Scientist: The target is a C-glycoside deglycosidase beta subunit domain-containing protein from an unclassified Microbacterium.

Target sequence: MARVLMLEGALGSAPEGYLLRISLPWIRSMPLSCVTGLRVQIDAEPEERLTIDIDGRTVTPSDLARSDKWWFLQDHLQLRGHRRLRPGAHTVTASFQLVVPYLNGHDGGPLTVPFRDDRTLELDCPAPVPSASLPVA

Starting minibinder: GLSLKERLMEELIKKLGSEEKVREVIDYYYNEEDFDEFIEYMEKELSDEKEQQKFIEMMLDLAEEFLEKYKKSKQ

This is the structural model for those sequences.
């Protein structure tokens, strides 16, 4: 299912690679343990060493399954890639599945919803990160 | 019977008091095409009408959270 995960300022540089900030595409805050199959591609190349920032720590995608932390509505999840990117525009794909334990799908188990976003993003774009604000601007 | 979208919109109108307020909530979280696609996906993937009703209740809770935040910003 195509949803907006990445905004204009989502892609940033870091000393050892890059940062990617993704938004929760769901209607409620979710446990991080419900995020499965998290993948990133930059310029059609898969990120092989993807990590996630949680409460000041850097964890692997497999550690998410055992996490007791939450992805709060309107918070960004900060991902790290481990290769330096040239300045300018990059094609970025982010994808994952969200397990929704309180809703049942047709297979008799928890509903699992796939999400994917494909974008062209400028590295270190100075656009502000969206905040949790009311609809009246 | 009614589609999931029709049932959801009916319940949202009852909860929020007007179609205009329902439109404000939806437009805050979704563009129109994304909302329709999301509801169509949920209609296909939820196992039965009982699960669809649970989903409707969750959407009503989200709409209430929106209205509470809206009231606070006006104070």
């Amino acid at each position: 299912m195509a949803r907006v995960l990445m905004l204009e300022g989502a892609l940033g540089s870091a000393p050892e690679g890059y940062l990617l900030r993704i938004s929760l595409p769901w209607i409620r805050s979710m446990p991080l343990s419900c995020v499965t199959g998290l993948r990133v591609q930059i310029d059609a190349e898969p990120e092989e060493r993807l990590t996630i920032d949680i409460d000041g720590r850097t964890v692997t995608p497999s550690d998410l399954a055992r996490s007791d932390k939450w992805w709060f509505l309107q918070d960004h999840l900060q991902l790290r890639g481990h290769r330096r990117l040239r300045p300018g525009a990059h094609t970025v794909t982010a994808s994952f599945q969200l397990v929704v334990p309180y809703l049942n799908g047709h297979d008799g188990g928890p509903l699992t919803v796939p999400f994917r976003d494909d974008r062209t993003l400028e590295l270190d774009c100075p656009a502000p990160v969206p905040s949790a604000s009311l609809p009246v601007a | 019977g009614l589609s999931l979208k029709e049932r959801l919109m009916e319940e949202l109108i009852k909860k929020l008091g007007s179609e205009e307020k329902v439109r404000e909530v939806i437009d805050y979280y979704y563009n129109e095409e994304d909302f329709d696609e999301f509801i169509e996906y949920m209609e296909k993937e939820l196992s039965d009408e009982k699960e669809q009703q649970k989903f409707i209740e969750m959407m009503l809770d989200l709409a209430e959270e929106f209205l509470e935040k809206y009231k606070k910003s006006k104070q």

Colleague: Every structure and effect on binding here is computed from a predicted interface, not measured.

Scientist: Take F38W+K44N, in the binder's third helix. Phe38 rests against the target's Met1, Trp26 and Ile27, and Lys44's backbone hydrogen-bonds to target His106. Is the variant a stronger or weaker candidate?

Colleague: Neither; it is predicted to be equivalent, so the starting sequence remains the working design. Trp38 keeps Met1 and Trp26 but loses Ile27, and Asn44 only grazes His106. The larger ring seems to fit without adding anything.

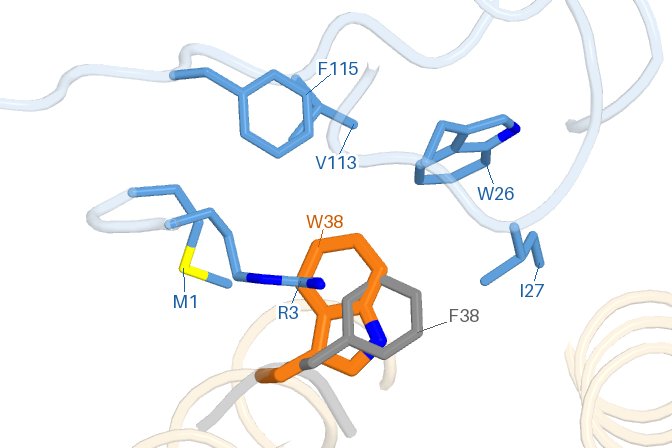
F38W, old side chain gray and new orange, with target residues including Met1, Trp26 and Ile27 in blue. Throughout, dashed lines are the polar contacts of just the one model drawn; the text follows the consensus of the predictions, so the two can differ.

Scientist: In E45Q+E51N+M59V, Glu45 brushes the target's Asn104 loop, Glu51 bonds to that residue's backbone, and Met59 touches target Ile27. Is it worth synthesizing for tighter binding?

Colleague: Likely yes: the predicted gain is large, and it becomes the working design. Gln45 reaches target Val113, Asn51 keeps the bond and adds target Leu103, and Val59 stays on Ile27. Binder Tyr29 also meets target Leu73 and Gln74. Removing two charges near hydrophobic residues may help, though no substitution is isolated.

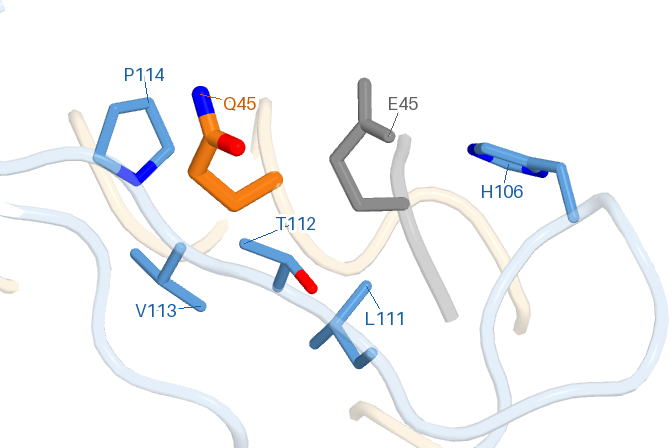
E45Q with target His106, Leu111 and Val113.

Scientist: What is your estimate for Y28S+D34Y+K54V+M58I? Tyr28 lies against target Gln74 and residues 132 to 135, and Asp34 against target Val4. Lys54 and Met58 share target Tyr102 and Leu103, with Met58 also reaching Ile27 and Arg28.

Colleague: It weakens binding, by this estimate. The binder shifts, Ser28 merely brushes target Ser133, Val54 loses a hydrogen bond to Tyr102, and Ile58 keeps only Ile27 and Tyr102. Losing Tyr28's broad ring plausibly contributes.

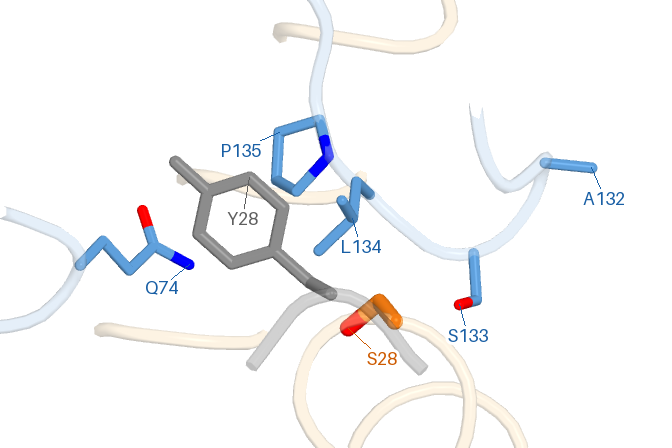
Y28S with target Gln74, Ser133, Leu134 and Pro135.

Scientist: In V25F+Y30F+K44E+S47A, Tyr30 touches target Arg3 and bonds to the backbone of target Trp26. Ser47 grazes target His106, while Val25 and Lys44 have no lasting contact. True or false: this costs binding.

Colleague: False; predicted binding improves, and all four substitutions carry forward. Phe30 stays on Arg3 without the hydrogen bond, and the others gain no partners. The contacts don't explain the improvement.

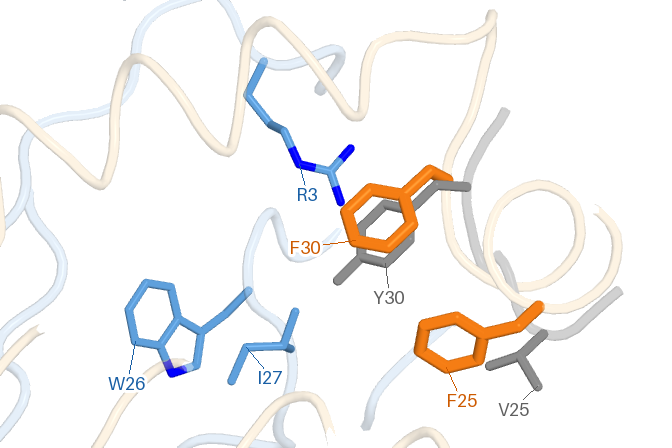
Y30F+V25F with target Arg3, Trp26 and Ile27.

Scientist: What would you expect from M58D+V59W, in the fourth helix? Both old residues touch target Ile27, and Met58 also meets target Arg28 and Tyr102.

Colleague: Expect roughly unchanged binding, so the working design stands. Trp59 stays on Ile27. Asp58 hydrogen-bonds to Tyr102 and forms a salt bridge with Arg28, but binder Asp61 loses its own bridge to that arginine. One charge pair may simply replace another.

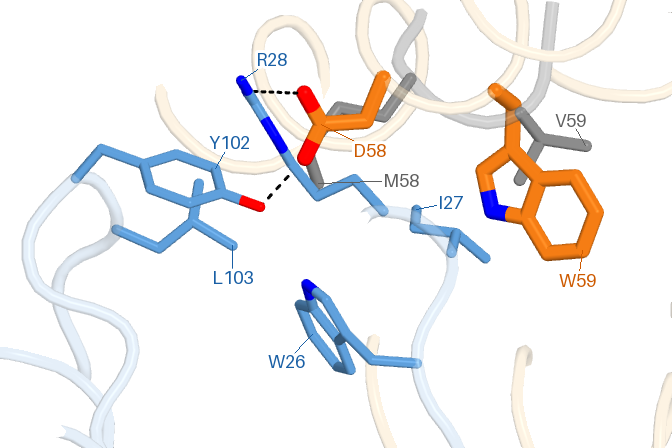
M58D+V59W with target Ile27, Arg28 and Tyr102.

Scientist: How does Y29L+N31Y+E32I+F38W fare? Tyr29 touches target Leu73 and Gln74, Asn31 target Leu7, and Glu32 target Val4 and Arg119. Phe38 sits among target Arg3, Trp26, Ile27 and Phe115.

Colleague: It fares worse in the prediction. Tyr31 finds Gln74, but Leu29 hardly reaches the target, Ile32 loses the Arg119 salt bridge, and Trp38 leaves Trp26 and Phe115. Since Trp38 is tolerated in the first round, the other substitutions may matter more.

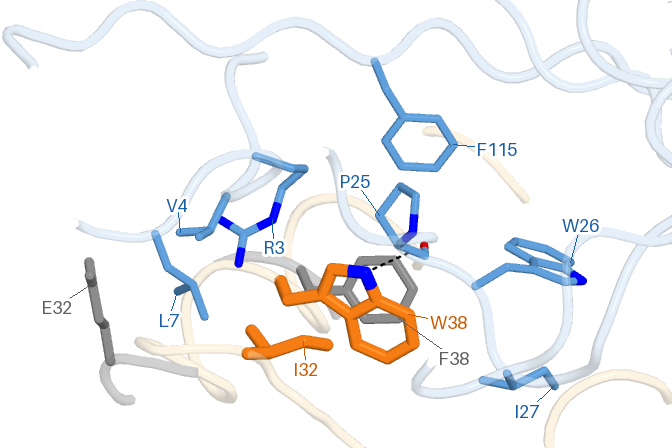
F38W+E32I with target Arg3, Val4, Trp26 and Phe115.

Scientist: Is E32T+M42E+N51H a stronger or weaker candidate? Glu32 has that salt bridge, Met42 lies against target Trp26 and Val113, and Asn51 holds target Leu103 and Asn104.

Colleague: Far weaker, by prediction. No reliable bound arrangement emerges, so the new contacts are unknown. One suspect is Glu42, because burying a charge against hydrophobic side chains is usually costly.

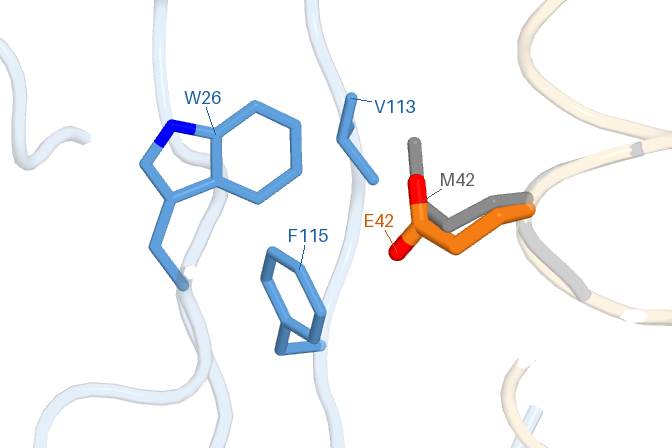
M42E, overlaid on the earlier pose, with target Trp26, Val113 and Phe115.

Scientist: F30Y+Q45E+A47S+N51E restores four starting residues. Phe30 touches target Arg3 and Gln45 target Val113, while Ala47 and Asn51 face the target's loop from Leu103 to His106. Is it worth making?

Colleague: No, it is predicted to bind worse. Glu45 and Ser47 gain backbone hydrogen bonds to that loop, but Glu45 leaves Val113, Glu51 leaves Leu103, and binder Tyr28 and Tyr29 lose contacts with target Gln74. The extra bonds apparently don't repay the lost packing.

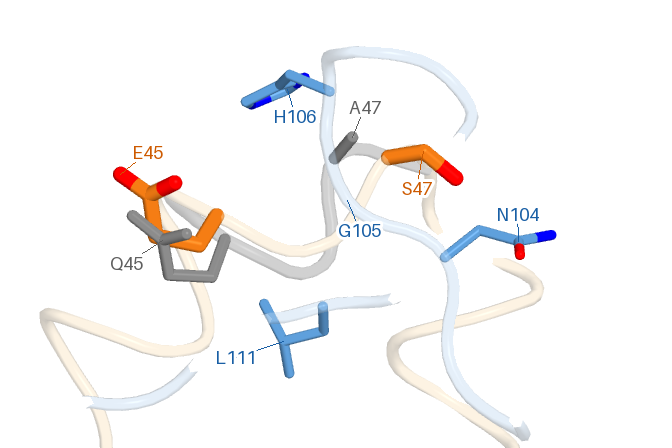
Q45E+A47S, the old binder overlaid on the new pose, with target Asn104 and His106.

Scientist: Does N31M+F38M strengthen, weaken or preserve binding? Asn31, in a loop, touches target Leu7, and Phe38 occupies the patch around target Trp26 and Phe115.

Colleague: It weakens binding, by this estimate. Met31 moves to target Val4, and Met38 to target Met1 and Ala2. Binder Met42 and Leu62 also lose target Val113 and Ile27, respectively. A flexible chain may anchor this patch less well than a flat ring.

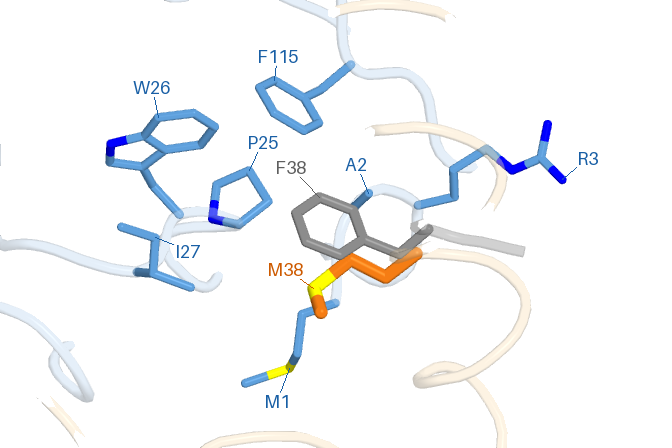
F38M with target Met1, Ala2, Trp26 and Phe115.

Scientist: N31G+E32Q+F38M+K74N changes those same positions, plus salt-bridging Glu32 and Lys74, which has no stable target partner. True or false: binding suffers.

Colleague: True, predicted binding falls. Met38 holds only target Ile27, and the other new residues make no lasting contact. Met42 and Leu62 lose the same partners again. That fits a need for the ring, although both rounds also replace Asn31.

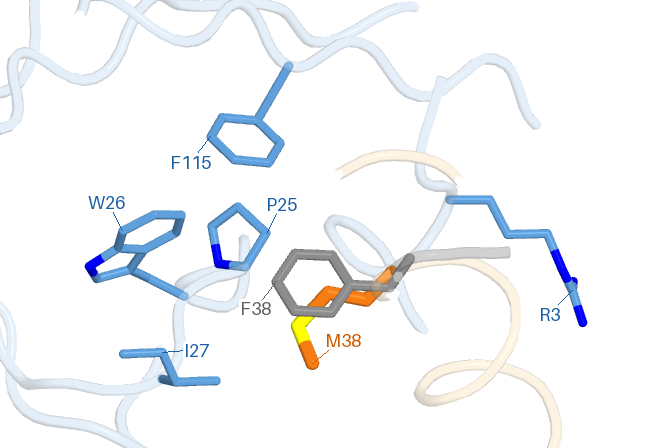
F38M with target Arg3, Trp26, Ile27 and Phe115.

Scientist: What should I expect from F30Y+M58L? Phe30 leans on target Arg3, and Met58 on target Ile27, Arg28 and Tyr102.

Colleague: Expect about the same binding; neither is kept. Tyr30 bonds to target Trp26's backbone, and Leu58 retains methionine's partners, though binder Asp61 loses its salt bridge. Leucine seems an adequate hydrophobic stand-in.

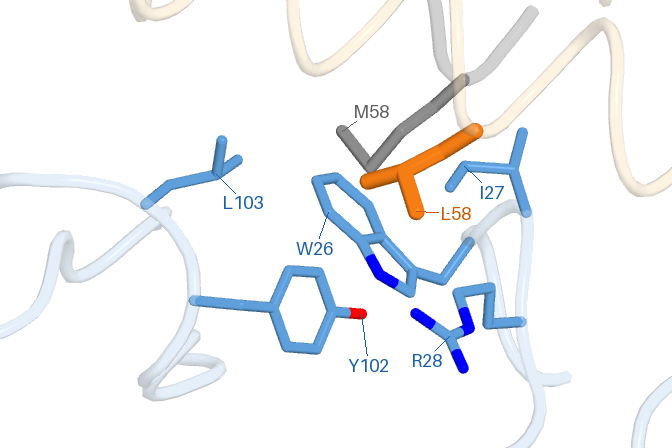
M58L with target Ile27, Arg28 and Tyr102.

Scientist: How does Y28W+F30H+Q45N+L62R compare? Tyr28, Phe30 and Gln45 touch target Gln74, Arg3 and Val113, respectively, and Leu62 touches target Ile27 and Leu73.

Colleague: It is predicted to fare about equally, so the working design stays. The binder repositions: Trp28 meets target Pro135, His30 hydrogen-bonds to Arg3, and Asn45 leaves Val113. Arg62 keeps leucine's partners, perhaps through its hydrocarbon stem. Gains and losses may cancel.

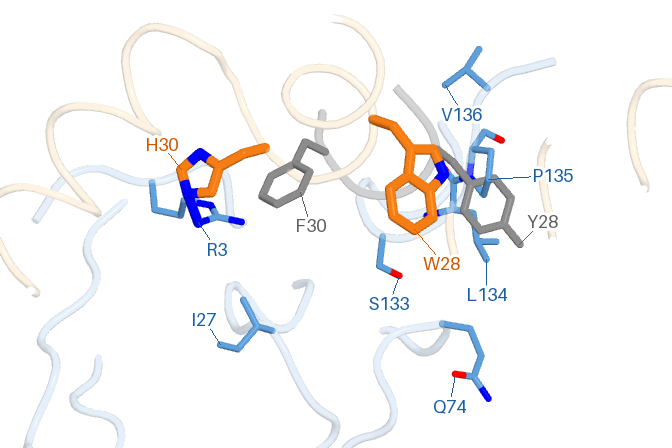
Y28W+F30H with target Arg3, Gln74 and Pro135.

Scientist: Would L46Y+A47R+L62R be stronger or weaker? Loop residues Leu46 and Ala47 lightly touch target Leu103, Leu111 and His106, while Leu62 spans target Ile27 and Leu73.

Colleague: Much weaker, the prediction suggests, with no dependable placement on the target. Arg62 is tolerated in the previous round, so crowding by the two bulky loop residues is a reasonable guess.

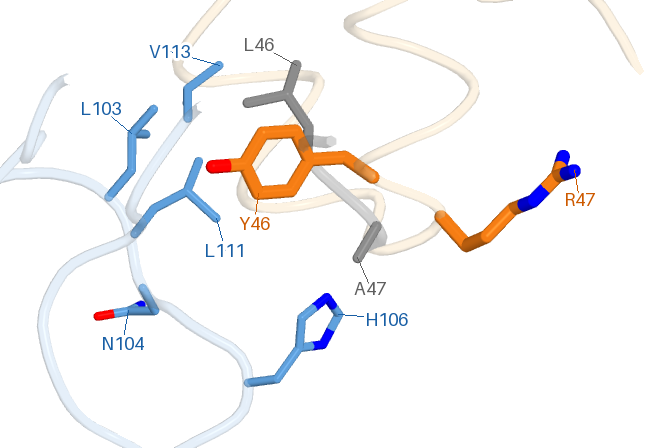
L46Y+A47R, overlaid on the earlier pose, with target Leu103, His106 and Leu111.

Scientist: Is N31F+F55P+L62R worth synthesizing? Asn31 touches target Leu7, Phe55 lies on target Trp26 and Ile27, and Leu62 shares Ile27.

Colleague: No, predicted binding is far worse, and the complex is too uncertain to read contacts from. Proline removes an aromatic ring and lacks the backbone hydrogen a helix needs, so it may distort the fourth helix.

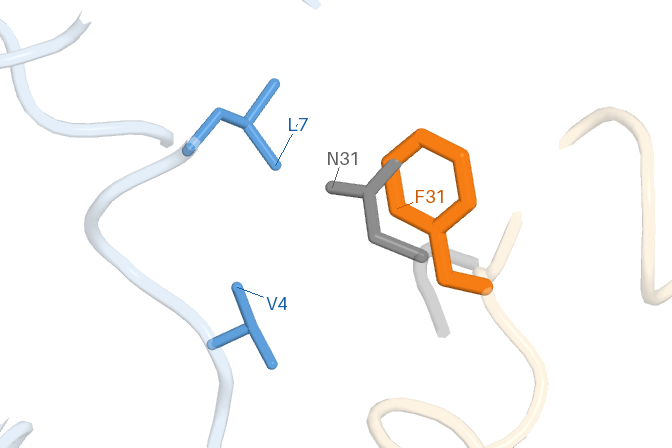
N31F, overlaid on the earlier pose, with target Val4 and Leu7.

Scientist: What is your estimate for E37W+Y41M+A47G+L62Y? Glu37 and Ala47 graze target Ala2 and His106. Tyr41 covers target Met1 and Val113 through Phe115, and Leu62 meets target Ile27 and Leu73.

Colleague: It greatly weakens binding, by this estimate, leaving no trustworthy pose. Added bulk, a looser loop or lost tyrosine contacts could each contribute, and this round cannot separate them.

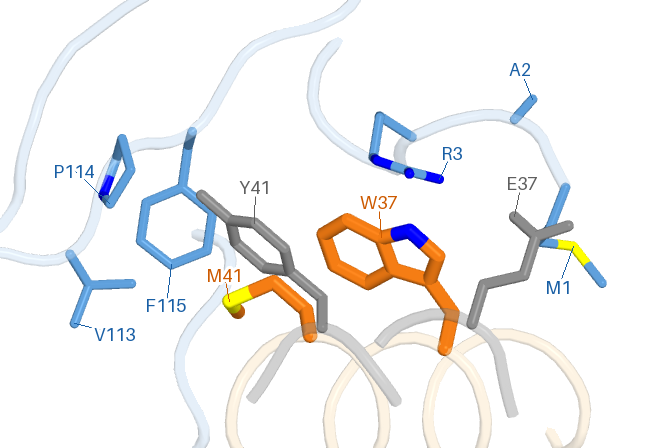
Y41M+E37W with target Met1, Ala2, Val113 and Pro114.

Scientist: In N31G+D34E+M42Q, Asn31 touches target Leu7, Asp34 salt-bridges target Arg3 and bonds to target Val4's backbone, and Met42 meets target Trp26 and Val113. True or false: this costs binding.

Colleague: True, modelled binding drops. Gly31 loses contact, Glu34 still touches Val4 but loses both polar bonds, and Gln42 keeps only Trp26. Aspartate's shorter reach may suit Arg3, and a polar residue again looks unhelpful at position 42.

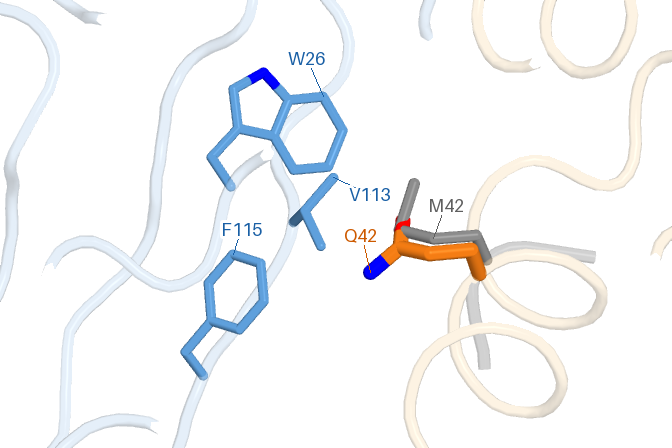
M42Q with target Trp26, Val113 and Phe115.

Scientist: What would you expect from E37D+L62M? Glu37 skims target Ala2, and Leu62 rests on target Ile27 and Leu73.

Colleague: Expect weaker binding. Asp37 still skims Ala2, while Met62 keeps Ile27 but loses Leu73. That contact may matter, since the tolerated Arg62 retains it. Aspartate also favors helices less than glutamate does.

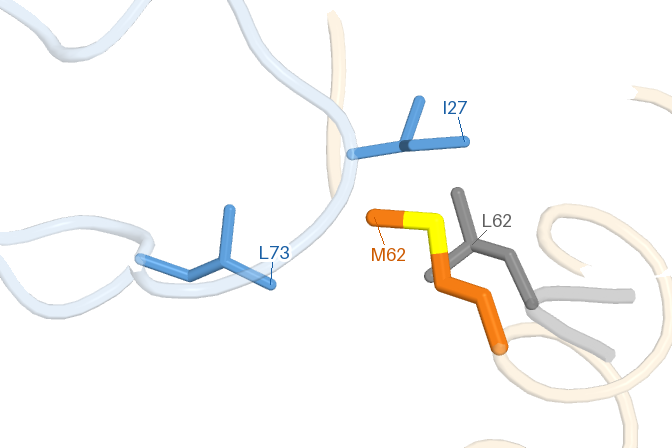
L62M with target Ile27 and Leu73.

Scientist: How does Y41E+M58I fare? Tyr41 covers target Met1 and the strand from Val113 to Phe115, bonding to Pro114's backbone. Met58 touches target Ile27, Arg28 and Tyr102.

Colleague: It fares better in the prediction and becomes the working design. Glu41 keeps only Met1, while Ile58 adds target Leu103. Binder Leu46 also settles against Leu103, and binder Glu44's backbone bonds to target His106. Closer engagement of that loop may outweigh the lost strand contacts. Ile58 also appears in the weaker third-round variant, so context seems to matter.

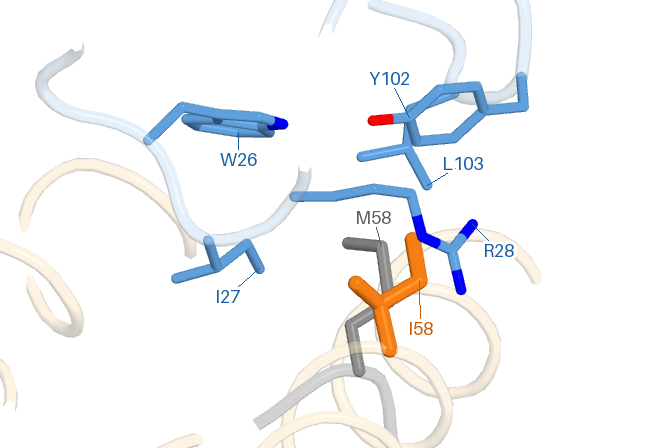
M58I with target Ile27, Arg28, Tyr102 and Leu103.

Scientist: Is F38Y+L46N+D61E+K69T stronger or weaker? Phe38 touches target Met1, Trp26 and Ile27, and Leu46 target Leu103 and His106. Asp61 salt-bridges target Arg28, and Lys69 hydrogen-bonds to target Gln74.

Colleague: Far weaker, as computed, with no credible bound position. Making two hydrophobic contacts more polar while altering two polar links probably disturbs too much at once.

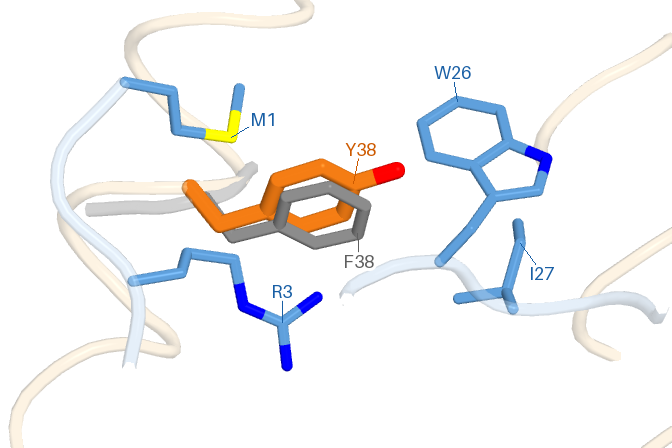
F38Y, overlaid on the earlier pose, with target Met1, Trp26 and Ile27.

Scientist: Which design is best overall?

Colleague: The one combining E45Q+E51N+M59V, V25F+Y30F+K44E+S47A and Y41E+M58I. Its interface is confidently modelled, and its predicted binding is far better than the starting design's.

Final sequence: GLSLKERLMEELIKKLGSEEKVREFIDYYFNEEDFDEFIEEMEEQLADEKNQQKFIEIVLDLAEEFLEKYKKSKQ

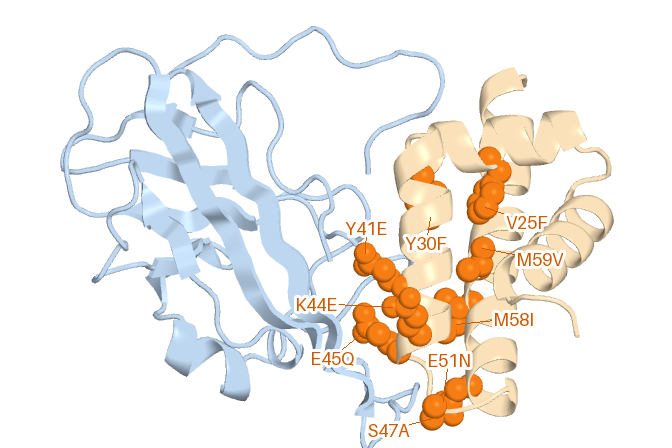
The final complex, target pale blue and binder pale orange, with side chains that differ from the start as orange spheres.

Scientist: What does this target want from a binder?

Colleague: The predictions favor hydrophobic cover for target Trp26 and Ile27, supplied by binder Phe38, Met42, Phe55, Ile58 and Leu62. Position 38 seems to prefer a ring, while 58 is more forgiving. Along the target's Leu103 to His106 loop, they favor hydrophobic Leu46, small Ala47 and neutral Asn51, supported by backbone hydrogen bonds. Around this core, binder Asp61 pairs with target Arg28, Tyr28 and Lys69 bond to target Gln74, and Phe30 rests on target Arg3.

They disfavor binders with a polar residue at 42, methionine at 38, proline at 55, bulky residues at 46 and 47, or a replacement for Asn31. Every round combines substitutions, so each of these preferences remains an inference.